# Designing a minibinder against ribosomal protein bL9

Target, large ribosomal subunit protein bL9 from the Patescibacteria group (possibly a single domain): MKVILSQDIENLGKKLDVKEVADGYARNFLIPNNLAKPATEATLKELATAKETLEKQAEEDLKVQEEVASQLDGQEIEMAVKCDDSGKIYGSITAVKIAKAIKDKGFDIKKNQIKLVEPIKEVGEYDDVLIEFPHGLEAKIKIIVTEEPKKEL

Starting design, a 66-residue minibinder: SKLSEKELKEELKFTRGMMQGPYKVFLQKLAAAKSDAEKEALTNNYMSVMGDVMGQAREAVERYLQ

Predicted complex (target, then binder):
Amino acid sequence: MKVILSQDIENLGKKLDVKEVADGYARNFLIPNNLAKPATEATLKELATAKETLEKQAEEDLKVQEEVASQLDGQEIEMAVKCDDSGKIYGSITAVKIAKAIKDKGFDIKKNQIKLVEPIKEVGEYDDVLIEFPHGLEAKIKIIVTEEPKKEL
Amino acid sequence: SKLSEKELKEELKFTRGMMQGPYKVFLQKLAAAKSDAEKEALTNNYMSVMGDVMGQAREAVERYLQ
């Protein structure tokens, strides 16, 4: 019988795929476990509506992500840090710290979106720090690492 | 209708993939089962589901050999 998958199933297919399987497999495994539903005229109509809704939601998300990427692209993010006399940082600047600095500037960017080859360990200017967005969108920012003013010892 | 060798290989791969879910669910439910009657029912259902998977694979082989 034909079934519509209700979720991604490893080695079987993706959510909303229509698959042909043995009747007992569907009736005694897929359907009772909420892994699929029968492909009827009603469920196929629901499938078409669900796909349209997902496409509309993806288009709306793309517009939001395009706006964020456009606003963030070319931004300069200044980070003041403690360092030694040679400009070496006590510790390092990681994607986590960059994500926090970006959030403080009003952009909600997760650490896994920041493509940093290695943690920043010295003061200086770091051009073209890549931020990846959904839908293949990108932004490039400049990280400006400066020495934090030393307080009284 | 007759299957090509390529179509047979794809169907056999698909039926192999069908086995993974039932096996995992069976082991989980068997571990949580409280009575011998419940364990027997789970085993019978698992064997029936796996029989259906094997039947689908056998049908593909028969169509290839037509």

The target site combines helical residues (G24, Y25, N28, F29, L30), strand residues (K19, E20, V21) and loop residues (I9, N11, L12, A22, N33, L35). The binder's first helix lays F14, M18, P22 and V25 along a largely nonpolar surface running from target L12 and V21 to Y25 and F29. Its second helix contributes N45, V49, D52, V53 and Q56.

All structures and binding outcomes here come from computation, and none has been measured. Each step mutates the incumbent, the best design so far, and is compared with it.

## Both helices around target Y25 and F29

Step 1 makes V49->I in the binder's second helix, and predicted affinity is essentially unchanged. Isoleucine rests against target Y25, N28 and F29 just as valine does, so the extra carbon finds no new partner. Binder Q56 gains a hydrogen bond to the target E20 backbone, while binder N45 loses its bond to the target N28 backbone. V49 stays.

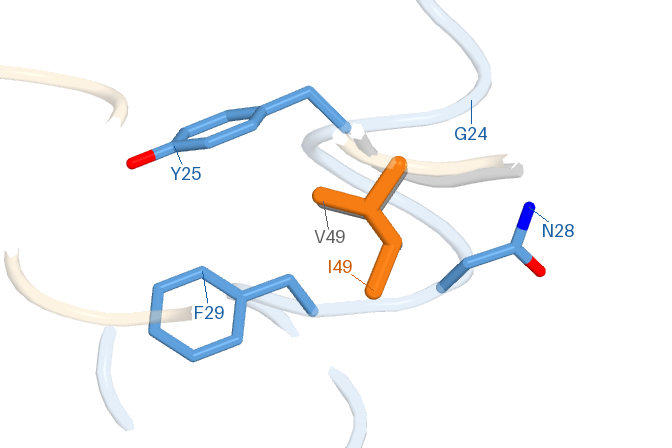
V49->I beside target G24, Y25, N28 and F29, with the old side chain gray, the new one orange and target residues blue. Dashes in these pictures mark polar contacts in a single prediction; the text counts only contacts that most of the models share.

Step 2 pairs Q20->K with G21->L in the first helix. Predicted affinity increases, and this design becomes the incumbent. Lysine lies against target N11, replacing glutamine's hydrogen bond. Glycine only grazes target F29, whereas leucine packs against the ring. Covering that nonpolar surface and removing a flexible glycine from a helix are both plausible benefits, though the gain belongs to the pair.

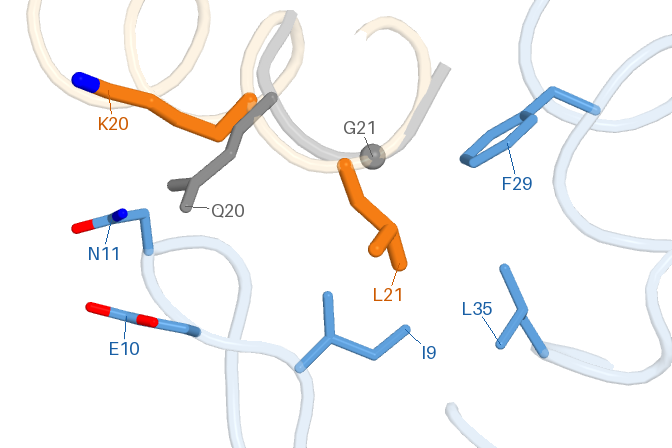
G21->L and Q20->K near target I9, E10, N11, F29 and L35.

Step 3 combines F14->Y and N45->D, and predicted affinity decreases sharply, leaving no reliable binding arrangement. In the incumbent, F14 sits against target L12, K19 and V21, and N45 hydrogen-bonds to the target N28 backbone. Tyrosine adds a hydroxyl that may be costly to bury, and aspartate cannot donate a hydrogen bond as asparagine can. Either could be responsible, and neither is kept.

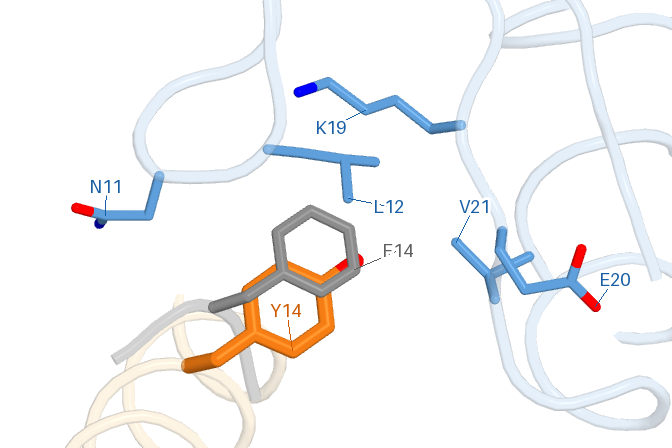
F14->Y with target N11, L12, K19, E20 and V21.

In step 4, P22->F and Y23->L together increase predicted affinity, and both are carried forward. Proline touches target Y25 and F29, phenylalanine only F29, and position 23 has no lasting contact in either form. Nearby, binder M18 reaches target L12 and binder L21 reaches target I9. Binder K20 and V49 lose contact with target N11 and F29 respectively, and binder D52 trades packing against target G24 for a hydrogen bond to its backbone. Removing proline may let the first helix settle better, but the mutations are not tested apart.

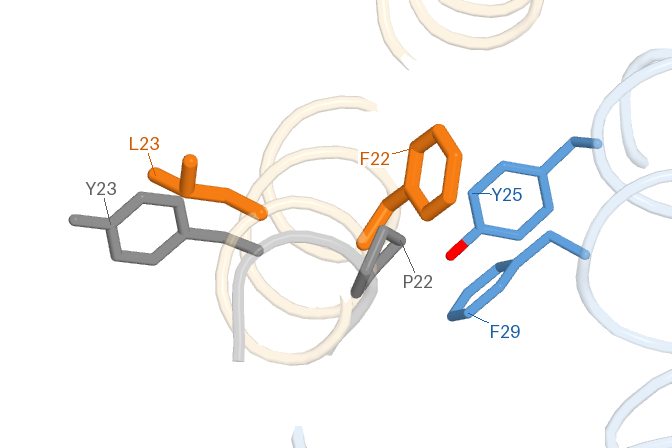
P22->F and Y23->L near target Y25 and F29.

Step 5, D52->S in the second helix, leaves predicted affinity about level. Serine rests against target G24 without aspartate's hydrogen bond to that backbone. Binder S48 gains a bond to target N28 and binder V49 returns to target F29, while binder Q56 loses a bond to the target E20 backbone. The charge at 52 appears dispensable, but the incumbent stands.

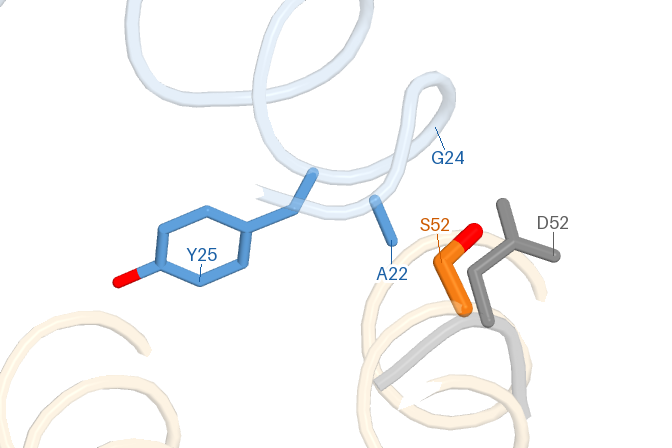
D52->S beside target A22, G24 and Y25.

## The first helix along target I9 and F29

Step 6 introduces L21->F and K29->A, with no clear change in predicted affinity. Phenylalanine keeps leucine's contacts with target I9 and F29 and extends to L12 and L35, while binder F22 picks up target Y25. Alanine gives up lysine's hydrogen bond to target N33. A gain may offset a loss, or both mutations may be neutral. Neither is adopted.

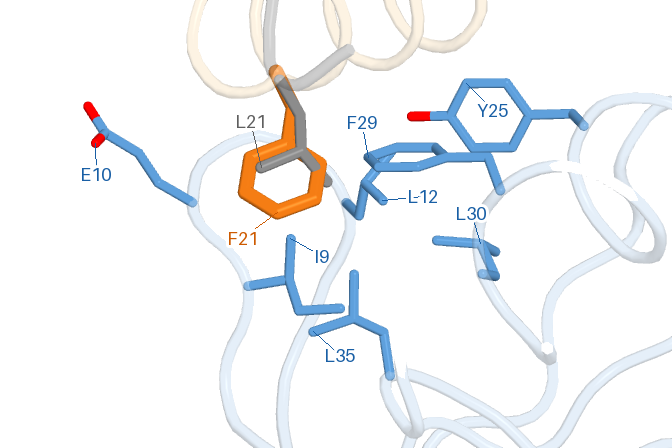
L21->F among target I9, E10, L12, Y25, F29, L30 and L35.

With M18->E and L21->Y in step 7, predicted affinity decreases. Glutamate keeps methionine's contacts with target L12 and Y25, including the bond from the binder backbone, but loses V21. Tyrosine adds target E10 and L35 to I9 and F29, and binder K24 forms a salt bridge with target E10. Binder Q56 lets go of target E20 and V21. The new contacts probably cannot repay the cost of placing polar groups on nonpolar surface, and the pair is dropped.

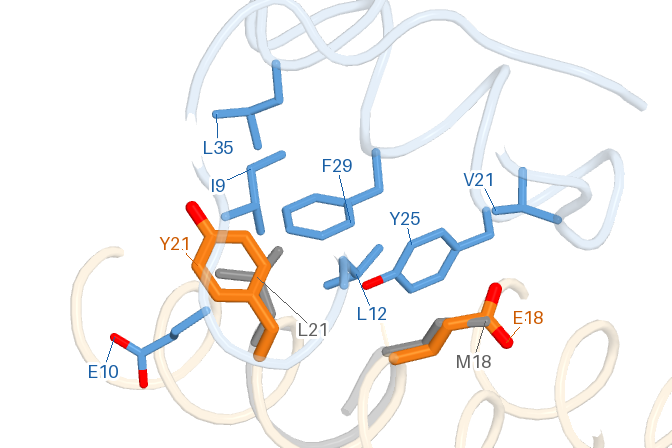
L21->Y and M18->E with target I9, E10, L12, V21, Y25, F29 and L35.

Step 8 makes L21->R alone, and the decrease in predicted affinity is large. Arginine touches target I9 and F29 just as leucine does, so the contacts do not explain the result. The likely cost is stripping water from a charged group between hydrophobic side chains. L21 remains.

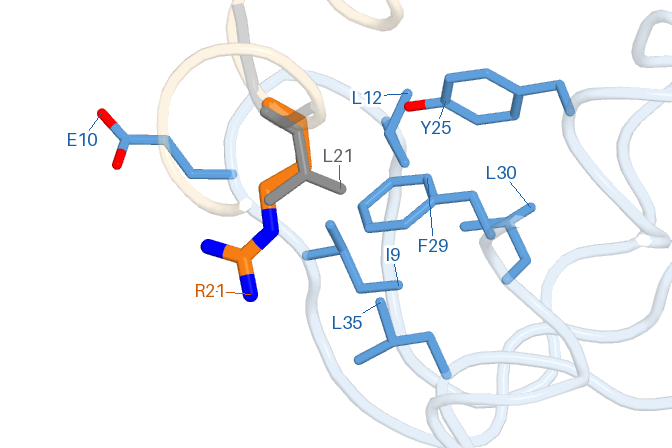
L21->R among target I9, E10, L12, Y25, F29, L30 and L35.

Step 9 makes F22->L, which increases predicted affinity and gives a new incumbent. Both side chains lie against target F29. With leucine, binder V49 regains that ring too, and binder D52 packs against target G24 instead of hydrogen-bonding to it. The smaller side chain may leave room for both helices to close around target F29.

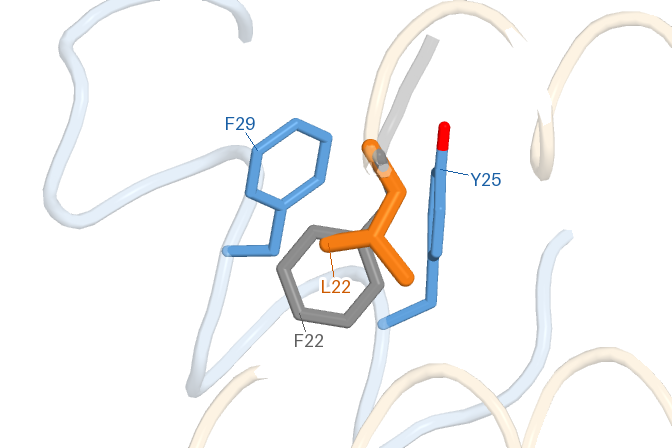
F22->L beside target Y25 and F29.

## The surface around target V21 and the edge at N33

In step 10, D52->I and Q56->W greatly decrease predicted affinity, and no dependable pose emerges. The incumbent's D52 lies against target G24, while its Q56 touches target V21 and hydrogen-bonds to the A22 backbone. Larger nonpolar side chains may crowd this stretch and leave its backbone groups without partners. Both mutations are rejected.

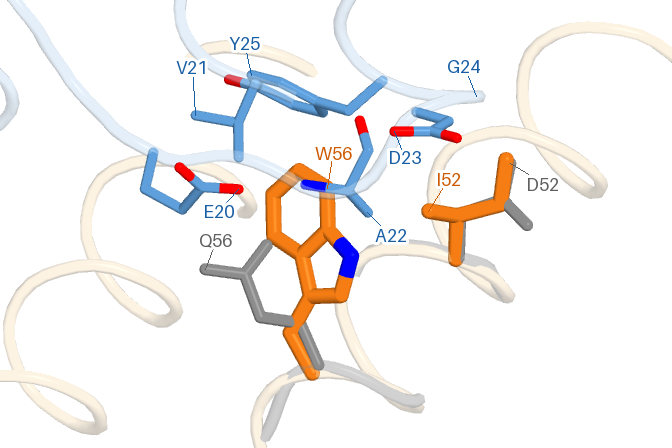
D52->I and Q56->W, with the variant laid onto the earlier design's pose, beside target E20, V21, A22, D23, G24 and Y25.

Step 11 tries M18->I with V25->A. Predicted affinity decreases steeply, and the binder adopts a different pose. M18 normally covers target V21 and Y25, and binder V25 meets target F29. Their replacements instead touch target L47 and A50 respectively, outside the original site. Branching at 18 or lost bulk at 25 may spoil the original fit, and the incumbent is retained.

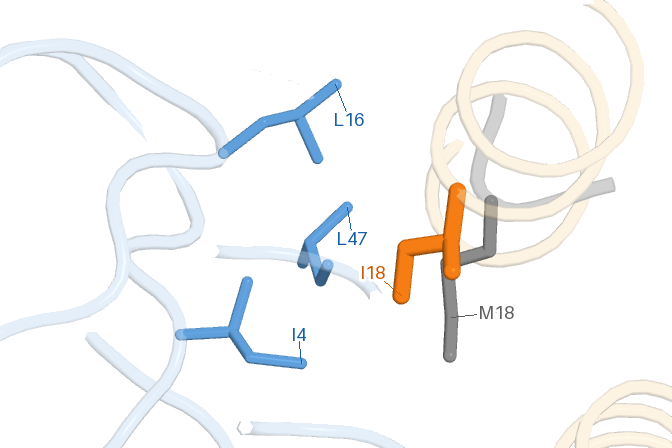
M18->I, with the old binder laid onto the new pose, near target I4, L16 and L47.

Step 12 brings F14->L and V53->T, and predicted affinity holds roughly steady. Leucine only brushes target L12, K19 and E20, where phenylalanine packs against L12, K19 and V21. Threonine has a looser hold on target Y25 than valine, and binder D52 loses target G24. The thinner contacts would suggest a loss, so they do not account for this result. The incumbent stays.

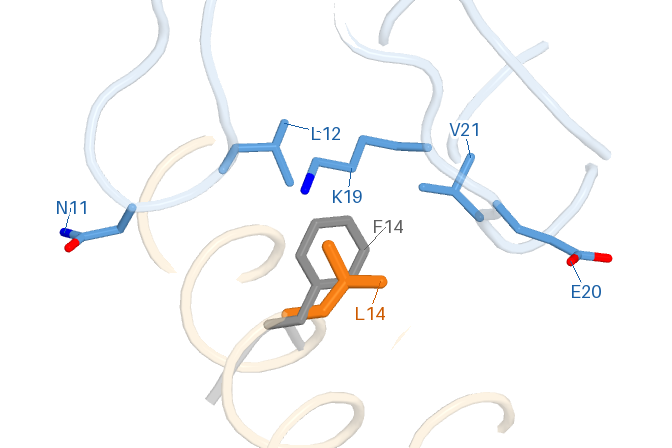
F14->L with target N11, L12, K19, E20 and V21.

Step 13, K20->R with K29->I, produces a large decrease in predicted affinity and no trustworthy pose. The incumbent's K20 only skims target N11, and its K29 hydrogen-bonds to target N33. Losing that bond is unlikely to be the whole explanation, since the design carrying alanine at 29 holds level in step 6. The cause is unresolved, and both lysines stay.

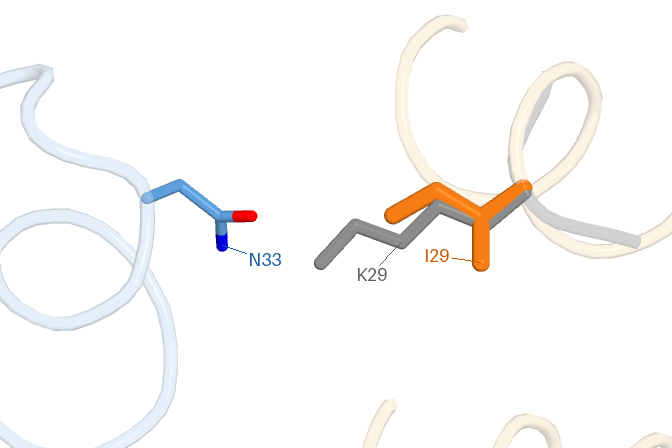
K29->I, with the variant laid onto the earlier design's pose, beside target N33.

For M18->I and L22->E in step 14, predicted affinity again decreases sharply, and the binder cannot be placed with confidence. M18 and L22 ordinarily cover target V21, Y25 and F29. Glutamate would bring a charge against the target F29 ring, and isoleucine lacks methionine's flexible reach. Both designs carrying I18 fare badly, although each has another mutation. This one is discarded too.

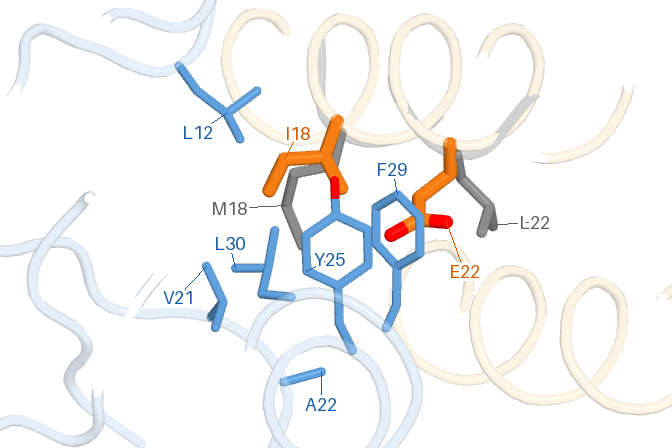
M18->I and L22->E, with the variant laid onto the earlier design's pose, near target L12, V21, A22, Y25, F29 and L30.

Step 15 combines F14->Y with L21->Q, and predicted affinity decreases greatly, with no convincing pose. The mutations add polar groups where F14 meets target L12, K19 and V21 and where L21 meets target I9 and F29. The result fits the poor showing of Y14 in step 3 and R21 in step 8, without separating the causes. The incumbent is unchanged.

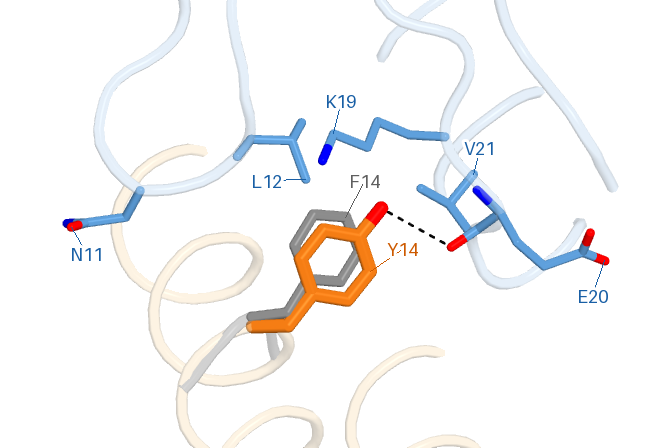
F14->Y beside target N11, L12, K19, E20 and V21.

In step 16, K29->R and Q56->T decrease predicted affinity. Arginine preserves the hydrogen bond to target N33. Threonine, shorter than glutamine, loses both the packing against target V21 and the bond to the A22 backbone, and only just reaches A22. That makes position 56 the likelier cause, and neither mutation is kept.

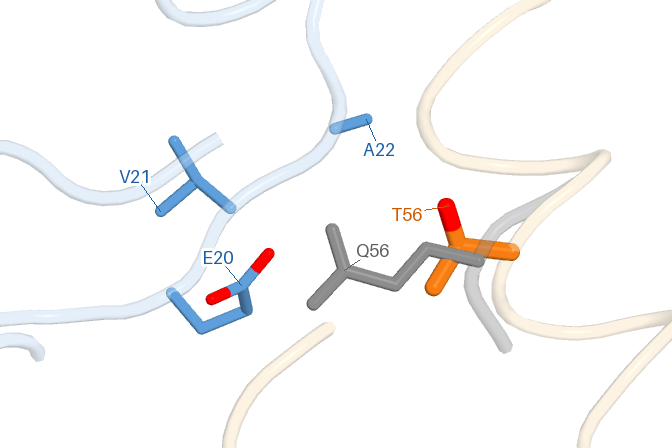
Q56->T beside target E20, V21 and A22.

## The target's Y25 helix and the neighboring L12

Step 17 makes V49->S, and predicted affinity stays about the same. Serine makes only glancing contact with target Y25, N28 and F29, while binder D52 gains a hydrogen bond to the target Y25 backbone, which may compensate. Together with step 1, this suggests a tolerant position. Valine is retained.

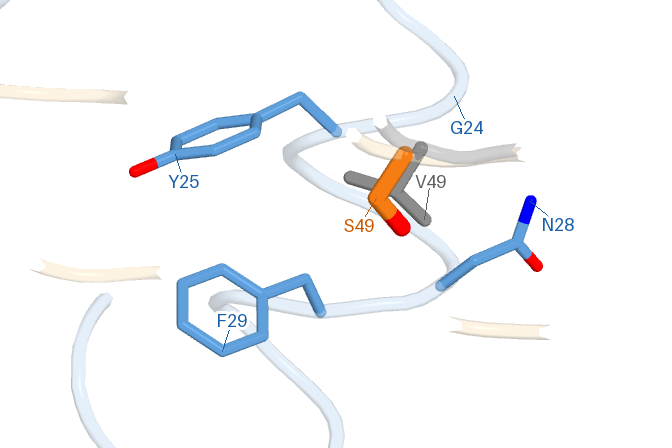
V49->S beside target G24, Y25, N28 and F29.

Step 18 pairs M18->A with N44->R, and a large decrease in predicted affinity follows. Alanine still touches target Y25 and keeps the bond to it from the binder backbone, but cannot reach V21. Binder Q56 also shifts its packing from target V21 to A22. Position 44 has no persistent contact before or after, so uncovering target V21 is the more plausible cause. The pair is rejected.

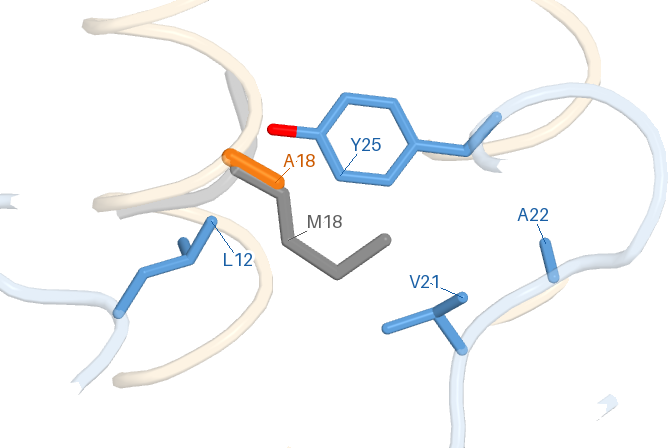
M18->A with target L12, V21, A22 and Y25.

Step 19 makes F14->L and V25->P, which decrease predicted affinity by a wide margin. Leucine only grazes target L12 and E20, while proline keeps valine's contact with target F29. Binder L22 gains target Y25, but binder K29, N45 and V49 lose their hold on target N33, N28 and F29 respectively. Because L14 is tolerated in step 12, suspicion falls on proline, which can distort a helix. The incumbent stands.

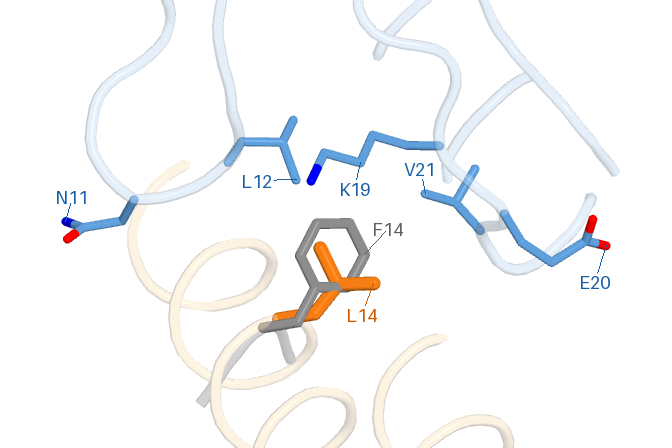
F14->L near target N11, L12, K19, E20 and V21.

## What the target asks of a binder

The best design overall is the one from step 9: SKLSEKELKEELKFTRGMMKLLLKVFLQKLAAAKSDAEKEALTNNYMSVMGDVMGQAREAVERYLQ

It differs from the start by Q20->K, G21->L, P22->L and Y23->L. Its predicted affinity is much higher, and its interface is modelled with confidence.

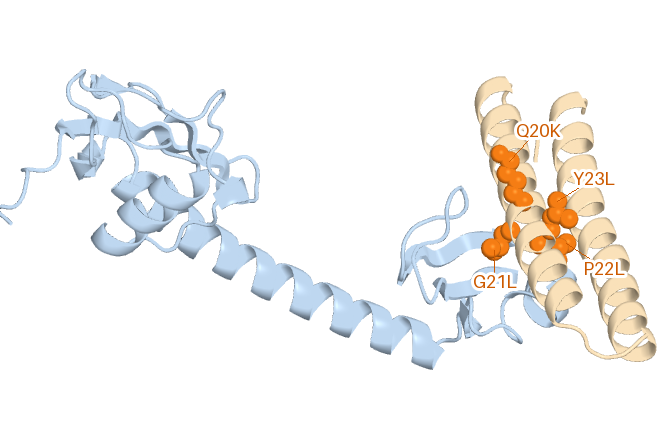
The whole final complex, with the target pale blue, the binder pale orange and side chains that differ from the start as orange spheres.

The predictions favor a nonpolar stripe along the binder's first helix: F14 against target L12, K19 and V21, M18 across target V21 and Y25, L21 against target I9 and F29, and L22 and V25 on target F29. Single mutations show that leucine is preferred to arginine at 21 and to phenylalanine at 22. Every design replacing M18 does worse, though always with a second mutation present.

Around this stripe, the favored design keeps polar side chains: Q56 reaching the target A22 backbone, N45 the target N28 backbone and K29 the target N33. Binder positions 49 and 52 each accept serine, and paired mutations suggest some latitude at 14 for leucine, 21 for phenylalanine, 29 for alanine and 53 for threonine.

The predictions disfavor charge at 21. With less certainty, because the evidence comes from pairs, they also argue against other polar groups in the stripe, including tyrosine at 14, against proline at 25, against shortening Q56, and against bulky nonpolar residues at 52 and 56 together.